A protein surface that mixes carboxylates, lysines and small aliphatic side chains is awkward to bind, because covering its nonpolar parts also strips water from charges that then need new partners. The site considered here was such a surface, spread over helix, strand and loop in a bacterial Lrp/AsnC family transcriptional regulator. The binder was a 123-residue nanobody (VHH). Every structure and binding outcome below came from prediction, and nothing was measured.

Target sequence: MSAKAYILIEGAAGTVPSILKKVKEVDGVLTAHAVTGQYDVIALVEADDVNAVGKVSYSKIQMIEGVIRTITCNVVELD

Starting nanobody: EVQLVESGGGLVQPGGSLRLSCAASGFTLKFYFVSWVRQAPGKGLEWIGRIDGEGRPDYNPSLKSLVTISRDNSKNTLYLQMNSLRAEDTATYYCARRSEGDTDVGIDALAYWGQGTTVTVSS

Predicted structure:
Amino acid sequence: MSAKAYILIEGAAGTVPSILKKVKEVDGVLTAHAVTGQYDVIALVEADDVNAVGKVSYSKIQMIEGVIRTITCNVVELD
Amino acid sequence: EVQLVESGGGLVQPGGSLRLSCAASGFTLKFYFVSWVRQAPGKGLEWIGRIDGEGRPDYNPSLKSLVTISRDNSKNTLYLQMNSLRAEDTATYYCARRSEGDTDVGIDALAYWGQGTTVTVSS
Repeated sequence: MSAKAYILIEGAAGTVPSILKKVKEVDGVLTAHAVTGQYDVIALVEADDVNAVGKVSYSKIQMIEGVIRTITCNVVELD
Repeated sequence: EVQLVESGGGLVQPGGSLRLSCAASGFTLKFYFVSWVRQAPGKGLEWIGRIDGEGRPDYNPSLKSLVTISRDNSKNTLYLQMNSLRAEDTATYYCARRSEGDTDVGIDALAYWGQGTTVTVSS
């Protein structure tokens, strides 16, 4: 069973276009968009499990130049 | 363990078609960019293209009209369809994947390689 999460990304001023471009190259990122509001980019990620989703955030997304912080919102499948 | 195994190579006449397969094991194919690469005898590596997690292919512009990359997630298998083959398409064809967590693109980023399958186009 795979896991999905929305990763909410805050970026430094002027970096949002480059962050979006690089996020789209990360393995496991299904879609990503620049957004208005508190965060600057939201990415939908799917991976083998919740730990693998966490590694996408910690090991790749957070390493992108300009990324200040991220929040991972795990998808809950409600029946 | 990450493994990639190519198959479907062989001898084909000019103008023919061939579909290559890349069976992946040790990882879930749809979560990774996986590329096709070829090497003609005595030549360097040439990147053919890749497919993303949404199933959208990205091709080498010089080869785009000759190839189609597709994926069957239920079989964890990547395909390369080649049409209108010519002698210059004679090569060993590989599928390959990046290291875990790597976001670099291009041949230099590819860390896991299959053994290759050889296609010979002979007049």

Residues were numbered sequentially along each chain, not by an antibody scheme. A script chose the swaps, and each variant was compared with the parent sequence, meaning the best design up to that point. The starting nanobody could not be placed reliably on the target, so none of its residues had assignable contacts.

The first variant carried Lys30Arg in CDR1, where the lysine had no known partner. Its affinity was estimated to be close to that of the parent sequence, and the swap was not kept. Arginine preserved the positive charge in a broader, flatter group, but the binding geometry remained unresolved.

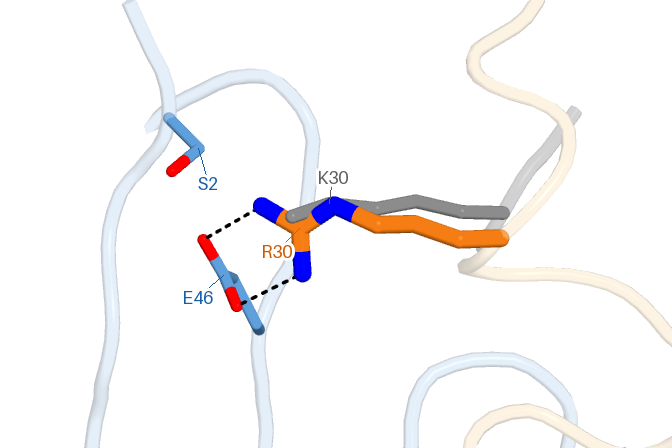
Lys30Arg with target Ser2 and Glu46, with the old side chain in gray, the new one in orange and target residues in blue. Throughout, dashed lines are the polar contacts of just the one model drawn; only those that persist from model to model count as bonds in the text.

Phe33Leu replaced a CDR1 aromatic ring with a smaller, branched side chain. Binding dropped, per the model, and Phe33 stayed. The ring may have offered packing surface that leucine lacked, although neither complex was defined well enough to show it.

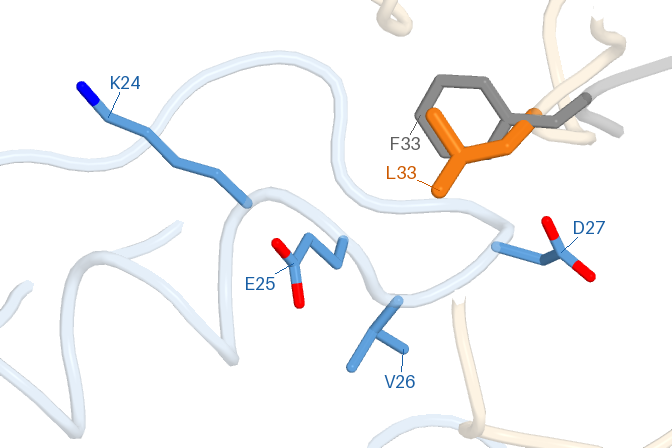
Phe33Leu with target Lys24, Glu25, Val26 and Asp27.

Asp102Gly removed a negative charge from CDR3 and allowed its backbone more freedom. Once it was introduced, the nanobody was predicted to be neither a tighter nor a weaker binder. Its placement was still uncertain, and the aspartate was retained.

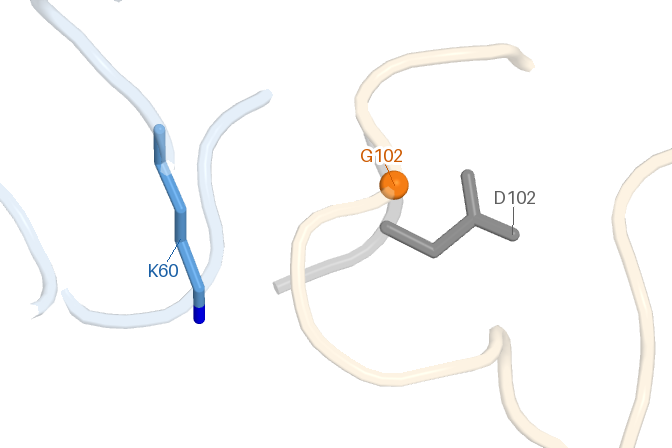
Asp102Gly with target Lys60.

Tyr32Phe took the hydroxyl off a CDR1 ring. Placed in the parent sequence, it seemed inconsequential for modelled binding and was left behind. No dependable contacts emerged, and the hydroxyl apparently mattered little in this background.

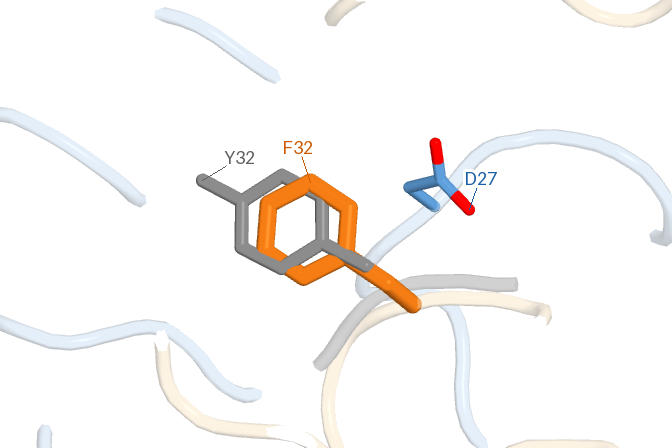
Tyr32Phe with target Asp27.

Phe31Tyr added a hydroxyl in CDR1, while Thr103Asn put an amide in CDR3. For this double variant, predicted affinity fell relative to the parent sequence, and neither swap was kept. Both made their positions more polar, but the loss could not be assigned to either one or traced to a contact.

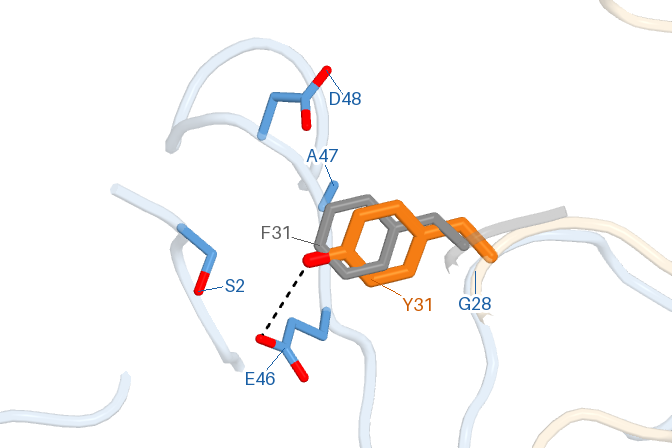
Phe31Tyr with target Ser2, Gly28, Glu46, Ala47 and Asp48.

The nanobody was next modified through Thr28Asn in CDR1 and Arg50Lys in CDR2. Its computed affinity fell, so both were discarded. These swaps preserved polarity and charge while changing hydrogen-bond geometry, which might have mattered at either position, though there was no trustworthy complex to inspect.

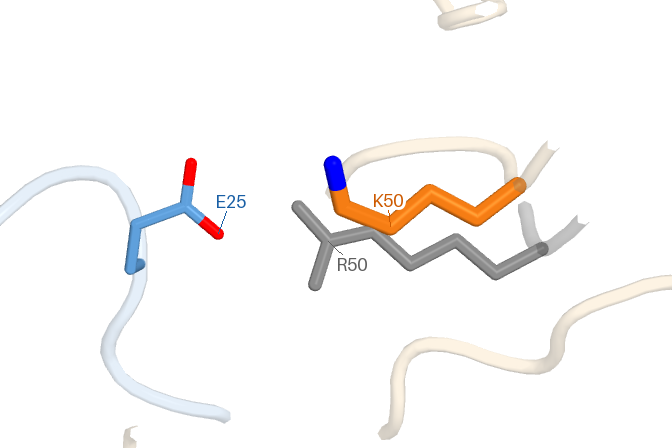
Arg50Lys with target Glu25.

Arg98Gly deleted a long, positively charged side chain near the start of CDR3. This variant's affinity was estimated to be lower than that of the parent sequence, and Arg98 stayed. Lost charge and a looser loop were both plausible causes, and the unresolved structures could not distinguish them.

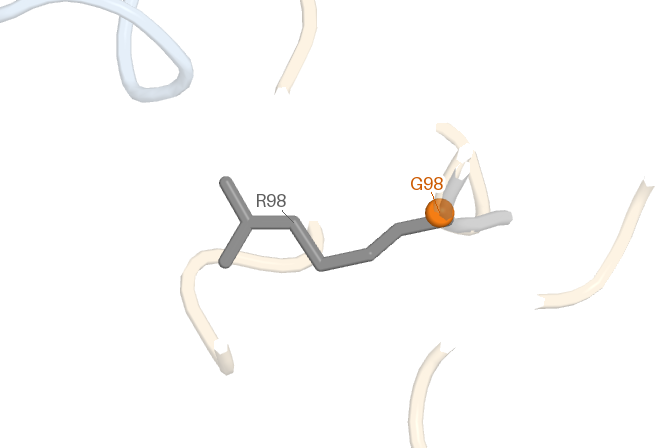
Arg98Gly, with the old binder laid onto the new pose and no target residue near enough to draw.

Phe33His and Arg98Asp were tried together, making a CDR1 ring smaller and more polar and reversing a CDR3 charge. Modelled binding dropped, and the pair was rejected. No contacts could be assigned, but the result agreed with the earlier single swaps at these positions, without showing how much each contributed here.

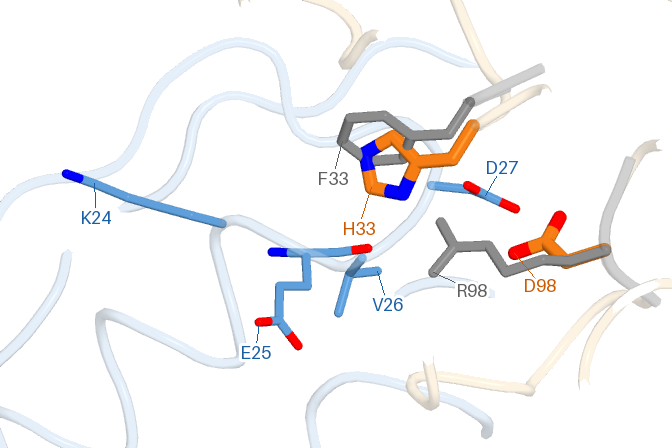
Phe33His and Arg98Asp with target Lys24, Glu25, Val26 and Asp27.

Phe31Asn exchanged a CDR1 phenyl ring for a small polar amide. With it in place, the nanobody became a weaker binder in the prediction, and the parent sequence stood. The docking remained ambiguous, so a need for bulk or hydrophobicity here was only an inference.

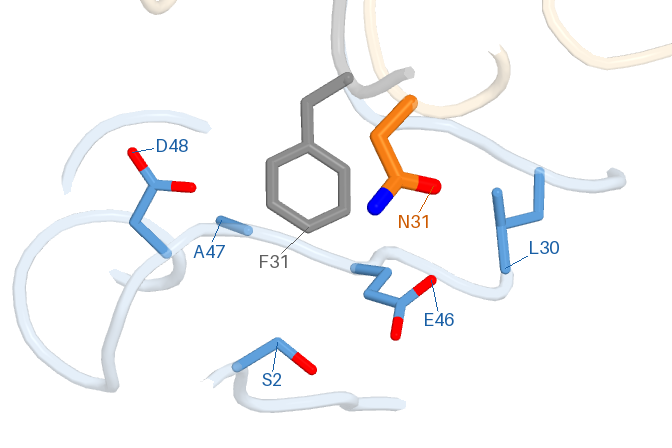
Phe31Asn with target Ser2, Leu30, Glu46, Ala47 and Asp48.

Phe31Met put a flexible, nonpolar chain at the same position. It appeared unfavorable to computed binding and was dropped, again without a settled complex. Taken with the asparagine result, this suggested that hydrophobicity alone was insufficient and that the flat ring itself was useful.

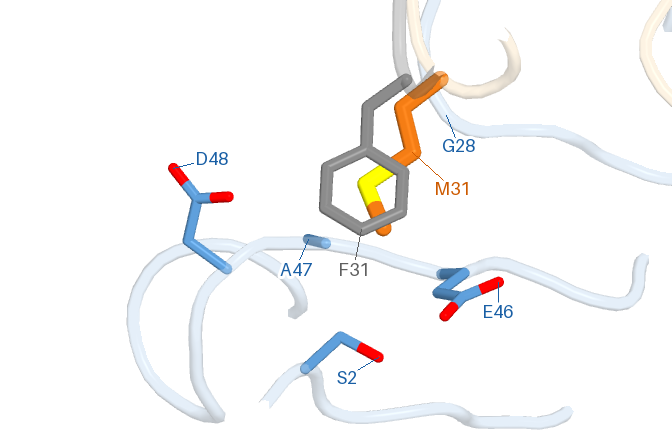
Phe31Met with target Ser2, Gly28, Glu46, Ala47 and Asp48.

Glu100Asp shortened an acidic CDR3 side chain by one methylene. Predicted affinity stayed level with the parent sequence, which kept its glutamate. The aspartate made no consistent contact with the target.

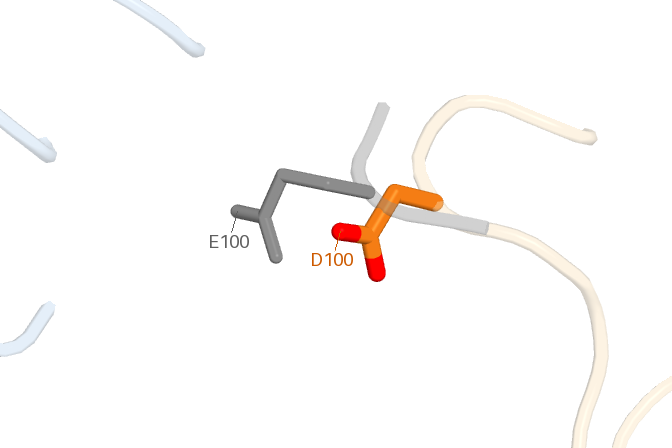
Glu100Asp, with no target residue close enough to be drawn.

Another variant combined Phe31Tyr in CDR1 with Asp102Ser in CDR3. Its expected affinity held steady, its orientation stayed uncertain, and neither swap was adopted. The contrast with the earlier Phe31Tyr pair could have meant that tyrosine was tolerated and Thr103Asn was harmful, or that serine offset a cost of tyrosine.

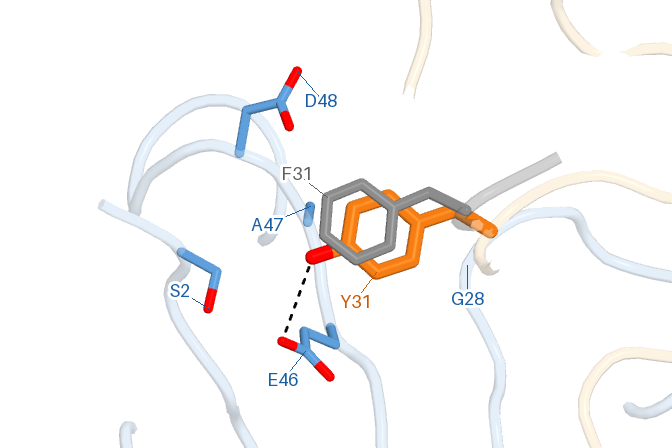
Phe31Tyr alongside target Ser2, Gly28, Glu46, Ala47 and Asp48.

Gly53Phe in CDR2 and Thr103Ile in CDR3 added nonpolar bulk at two positions with no established contacts. The variant's affinity was estimated to be higher than that of the parent sequence, and both swaps were carried forward. The nanobody now took up a defined position, in which Phe53 lay against target Val29 and Leu30, and Ile103 nestled among target Lys22, Glu25, Val26 and Ile64. The gain probably came from burying aliphatic surface, which can include the carbon stems of lysine and glutamate. Neither swap was tested alone, so the credit belonged to the pair.

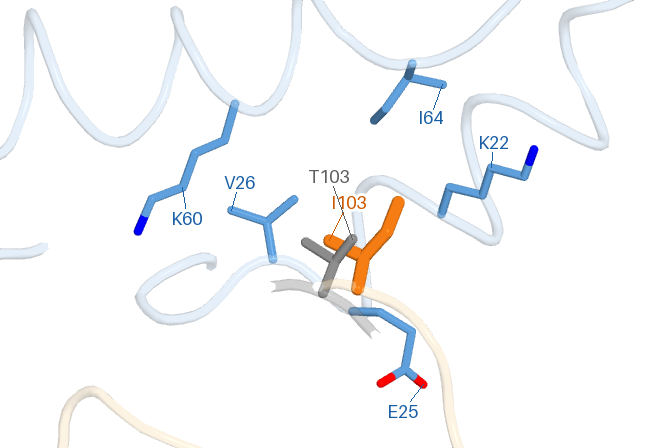
Thr103Ile with target Lys22, Glu25, Val26, Lys60 and Ile64.

Lys30Arg was tried again in this new parent sequence, where the CDR1 lysine only grazed target Glu46. Binding rose, per the model, and the swap was kept. Arg30 formed a salt bridge with Glu46, plausibly because its longer reach and planar guanidinium suited the carboxylate. The same swap had made little difference in the starting nanobody, which suggested that it paid off only once other contacts held the loop near its partner.

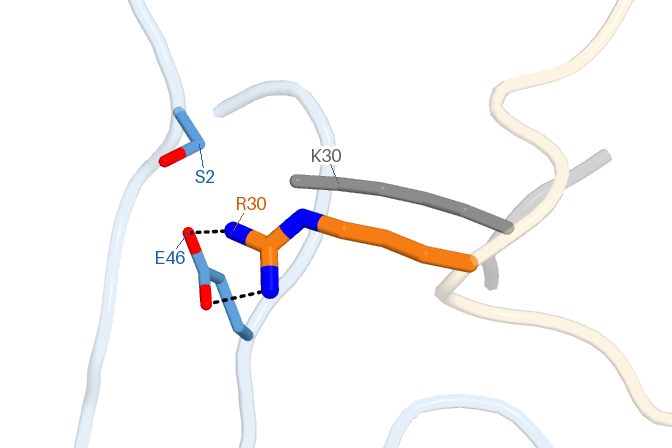
Lys30Arg with target Ser2 and Glu46.

Arg98Asn altered a CDR3 residue that formed salt bridges with target Glu25 and Asp27 and also hydrogen-bonded to the Glu25 backbone. Once it was introduced, the nanobody was predicted to be a far weaker binder, and the swap was rejected. The variant no longer had a reliable position on the target. A short, neutral amide presumably could neither span the two carboxylates nor balance their charge.

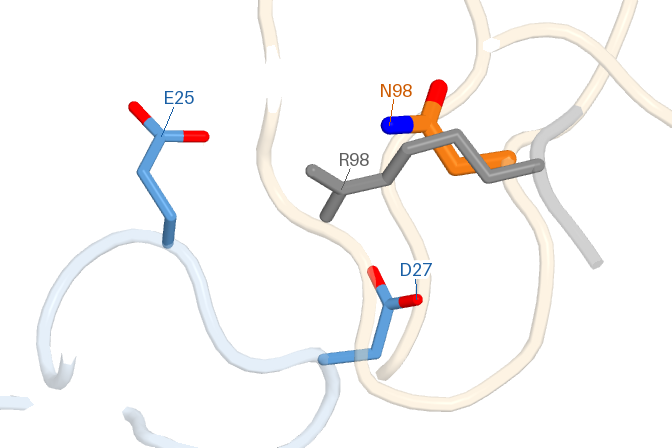
Arg98Asn, with the variant laid onto the earlier design's pose, and target Glu25 and Asp27.

Asp52Ala removed a CDR2 carboxylate that had no persistent contact with the target. In the parent sequence it appeared strongly favorable to predicted binding, and it was carried forward. Ala52 made no regular contact either, but its neighbor Phe53 gained packing against target Gly28 and Glu46. Removing a negative charge may have eased repulsion from this acidic region, or allowed the loop to seat the ring more fully. Either way the effect seemed indirect, since contacts at position 52 did not explain it.

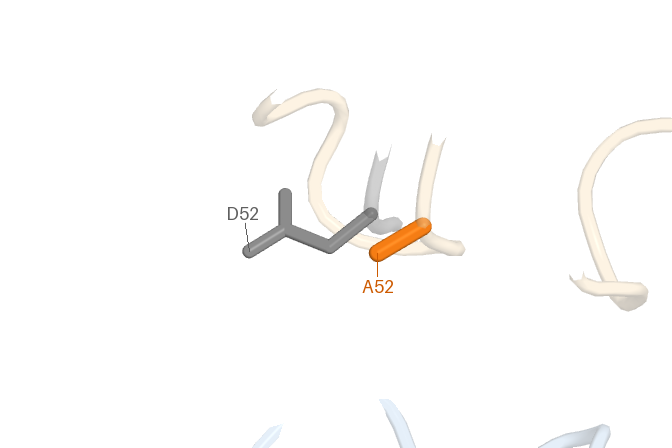
Asp52Ala, with no target residue within drawing distance.

Arg98His placed an imidazole where the CDR3 arginine still paired with target Glu25 and Asp27 and bonded to the Glu25 backbone. For this variant, computed affinity fell steeply relative to the parent sequence, and arginine was retained. The complex again lost its definition. Histidine is shorter and mostly uncharged at neutral pH, so this result, like those for glycine and asparagine, pointed to a need for reach and positive charge.

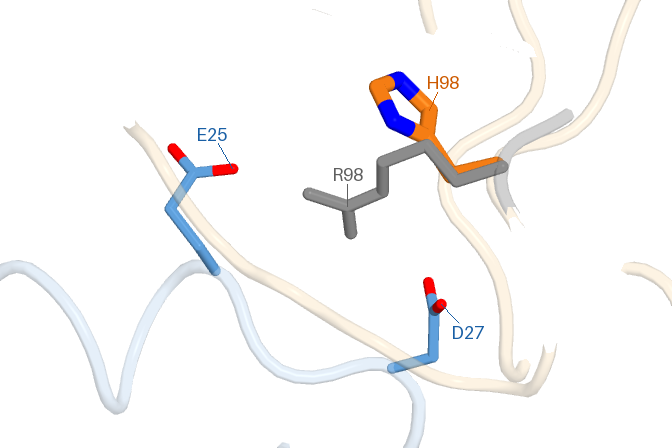
Arg98His, with the variant laid onto the earlier design's pose, and target Glu25 and Asp27.

The nanobody was also modified through Phe31Leu in CDR1. The phenylalanine rested against target Glu46, Ala47 and Asp48, and its backbone hydrogen-bonded to that of target Gly28. Predicted affinity fell sharply, and the swap was not kept. Leu31 preserved the backbone bond and the packing with Glu46 and Ala47 but lost Asp48, while binder Phe53 lost its contact with target Gly28. The broad ring probably covered this patch better and helped position CDR2, consistent with the earlier losses for asparagine and methionine.

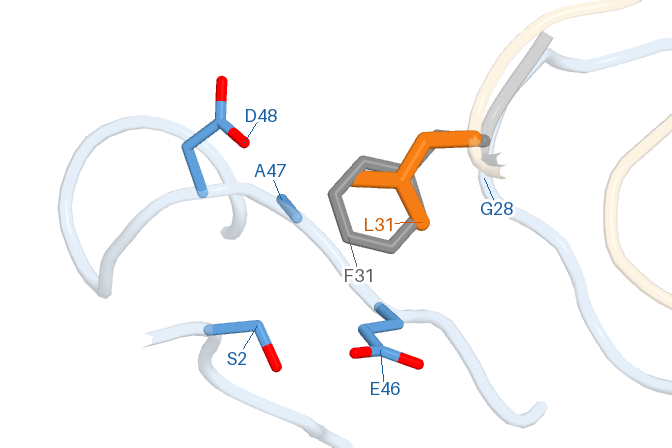
Phe31Leu with target Ser2, Gly28, Glu46, Ala47 and Asp48.

The best design overall carried Lys30Arg, Asp52Ala, Gly53Phe and Thr103Ile. It was predicted to bind far better than the starting nanobody, although confidence in its modelled interface was only moderate.

Final nanobody: EVQLVESGGGLVQPGGSLRLSCAASGFTLRFYFVSWVRQAPGKGLEWIGRIAFEGRPDYNPSLKSLVTISRDNSKNTLYLQMNSLRAEDTATYYCARRSEGDIDVGIDALAYWGQGTTVTVSS

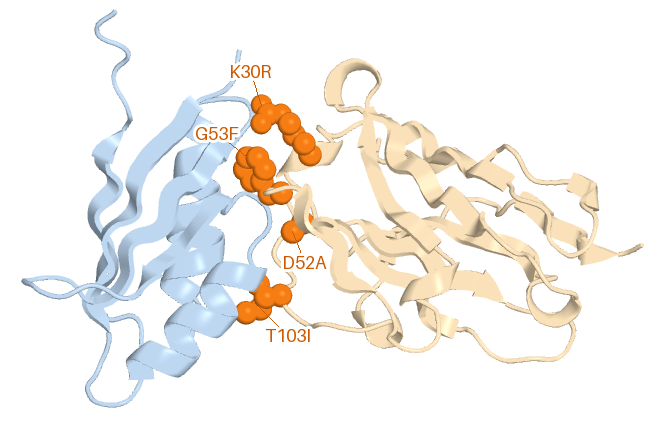
The whole final complex, with the target in pale blue, the binder in pale orange and side chains that differ from the start as orange spheres.

For this target, the predictions favored long, positively charged side chains facing its carboxylates. Binder Arg98 bridged target Glu25 and Asp27, and every variant that replaced it fared worse. Binder Arg50 also paired with target Glu25, and Arg30 engaged target Glu46 better than lysine did. The one salt bridge of opposite polarity joined binder Glu100 to target Lys60.

Around those charges, the predictions favored aromatic and aliphatic packing. Binder position 31 was best served by an aromatic ring over target Glu46, Ala47 and Asp48. Binder Phe53 covered target Gly28, Val29, Leu30 and Glu46, while Ile103, introduced with it, ended up against target Lys22, Glu25 and Val26. Binder Phe33 lay on target Glu25 and made a backbone hydrogen bond to Asp27. Completing the interface, binder Tyr32 leaned on target Asp27, Val105 touched target Glu25, and Thr28 hydrogen-bonded to target Asp48, though the preferences of these three positions were tested little or not at all.

The changes to avoid, by these predictions, were shortening or neutralizing Arg98, putting nonaromatic side chains at binder positions 31 or 33, and restoring aspartate at position 52, where alanine was much preferred even without a lasting contact of its own.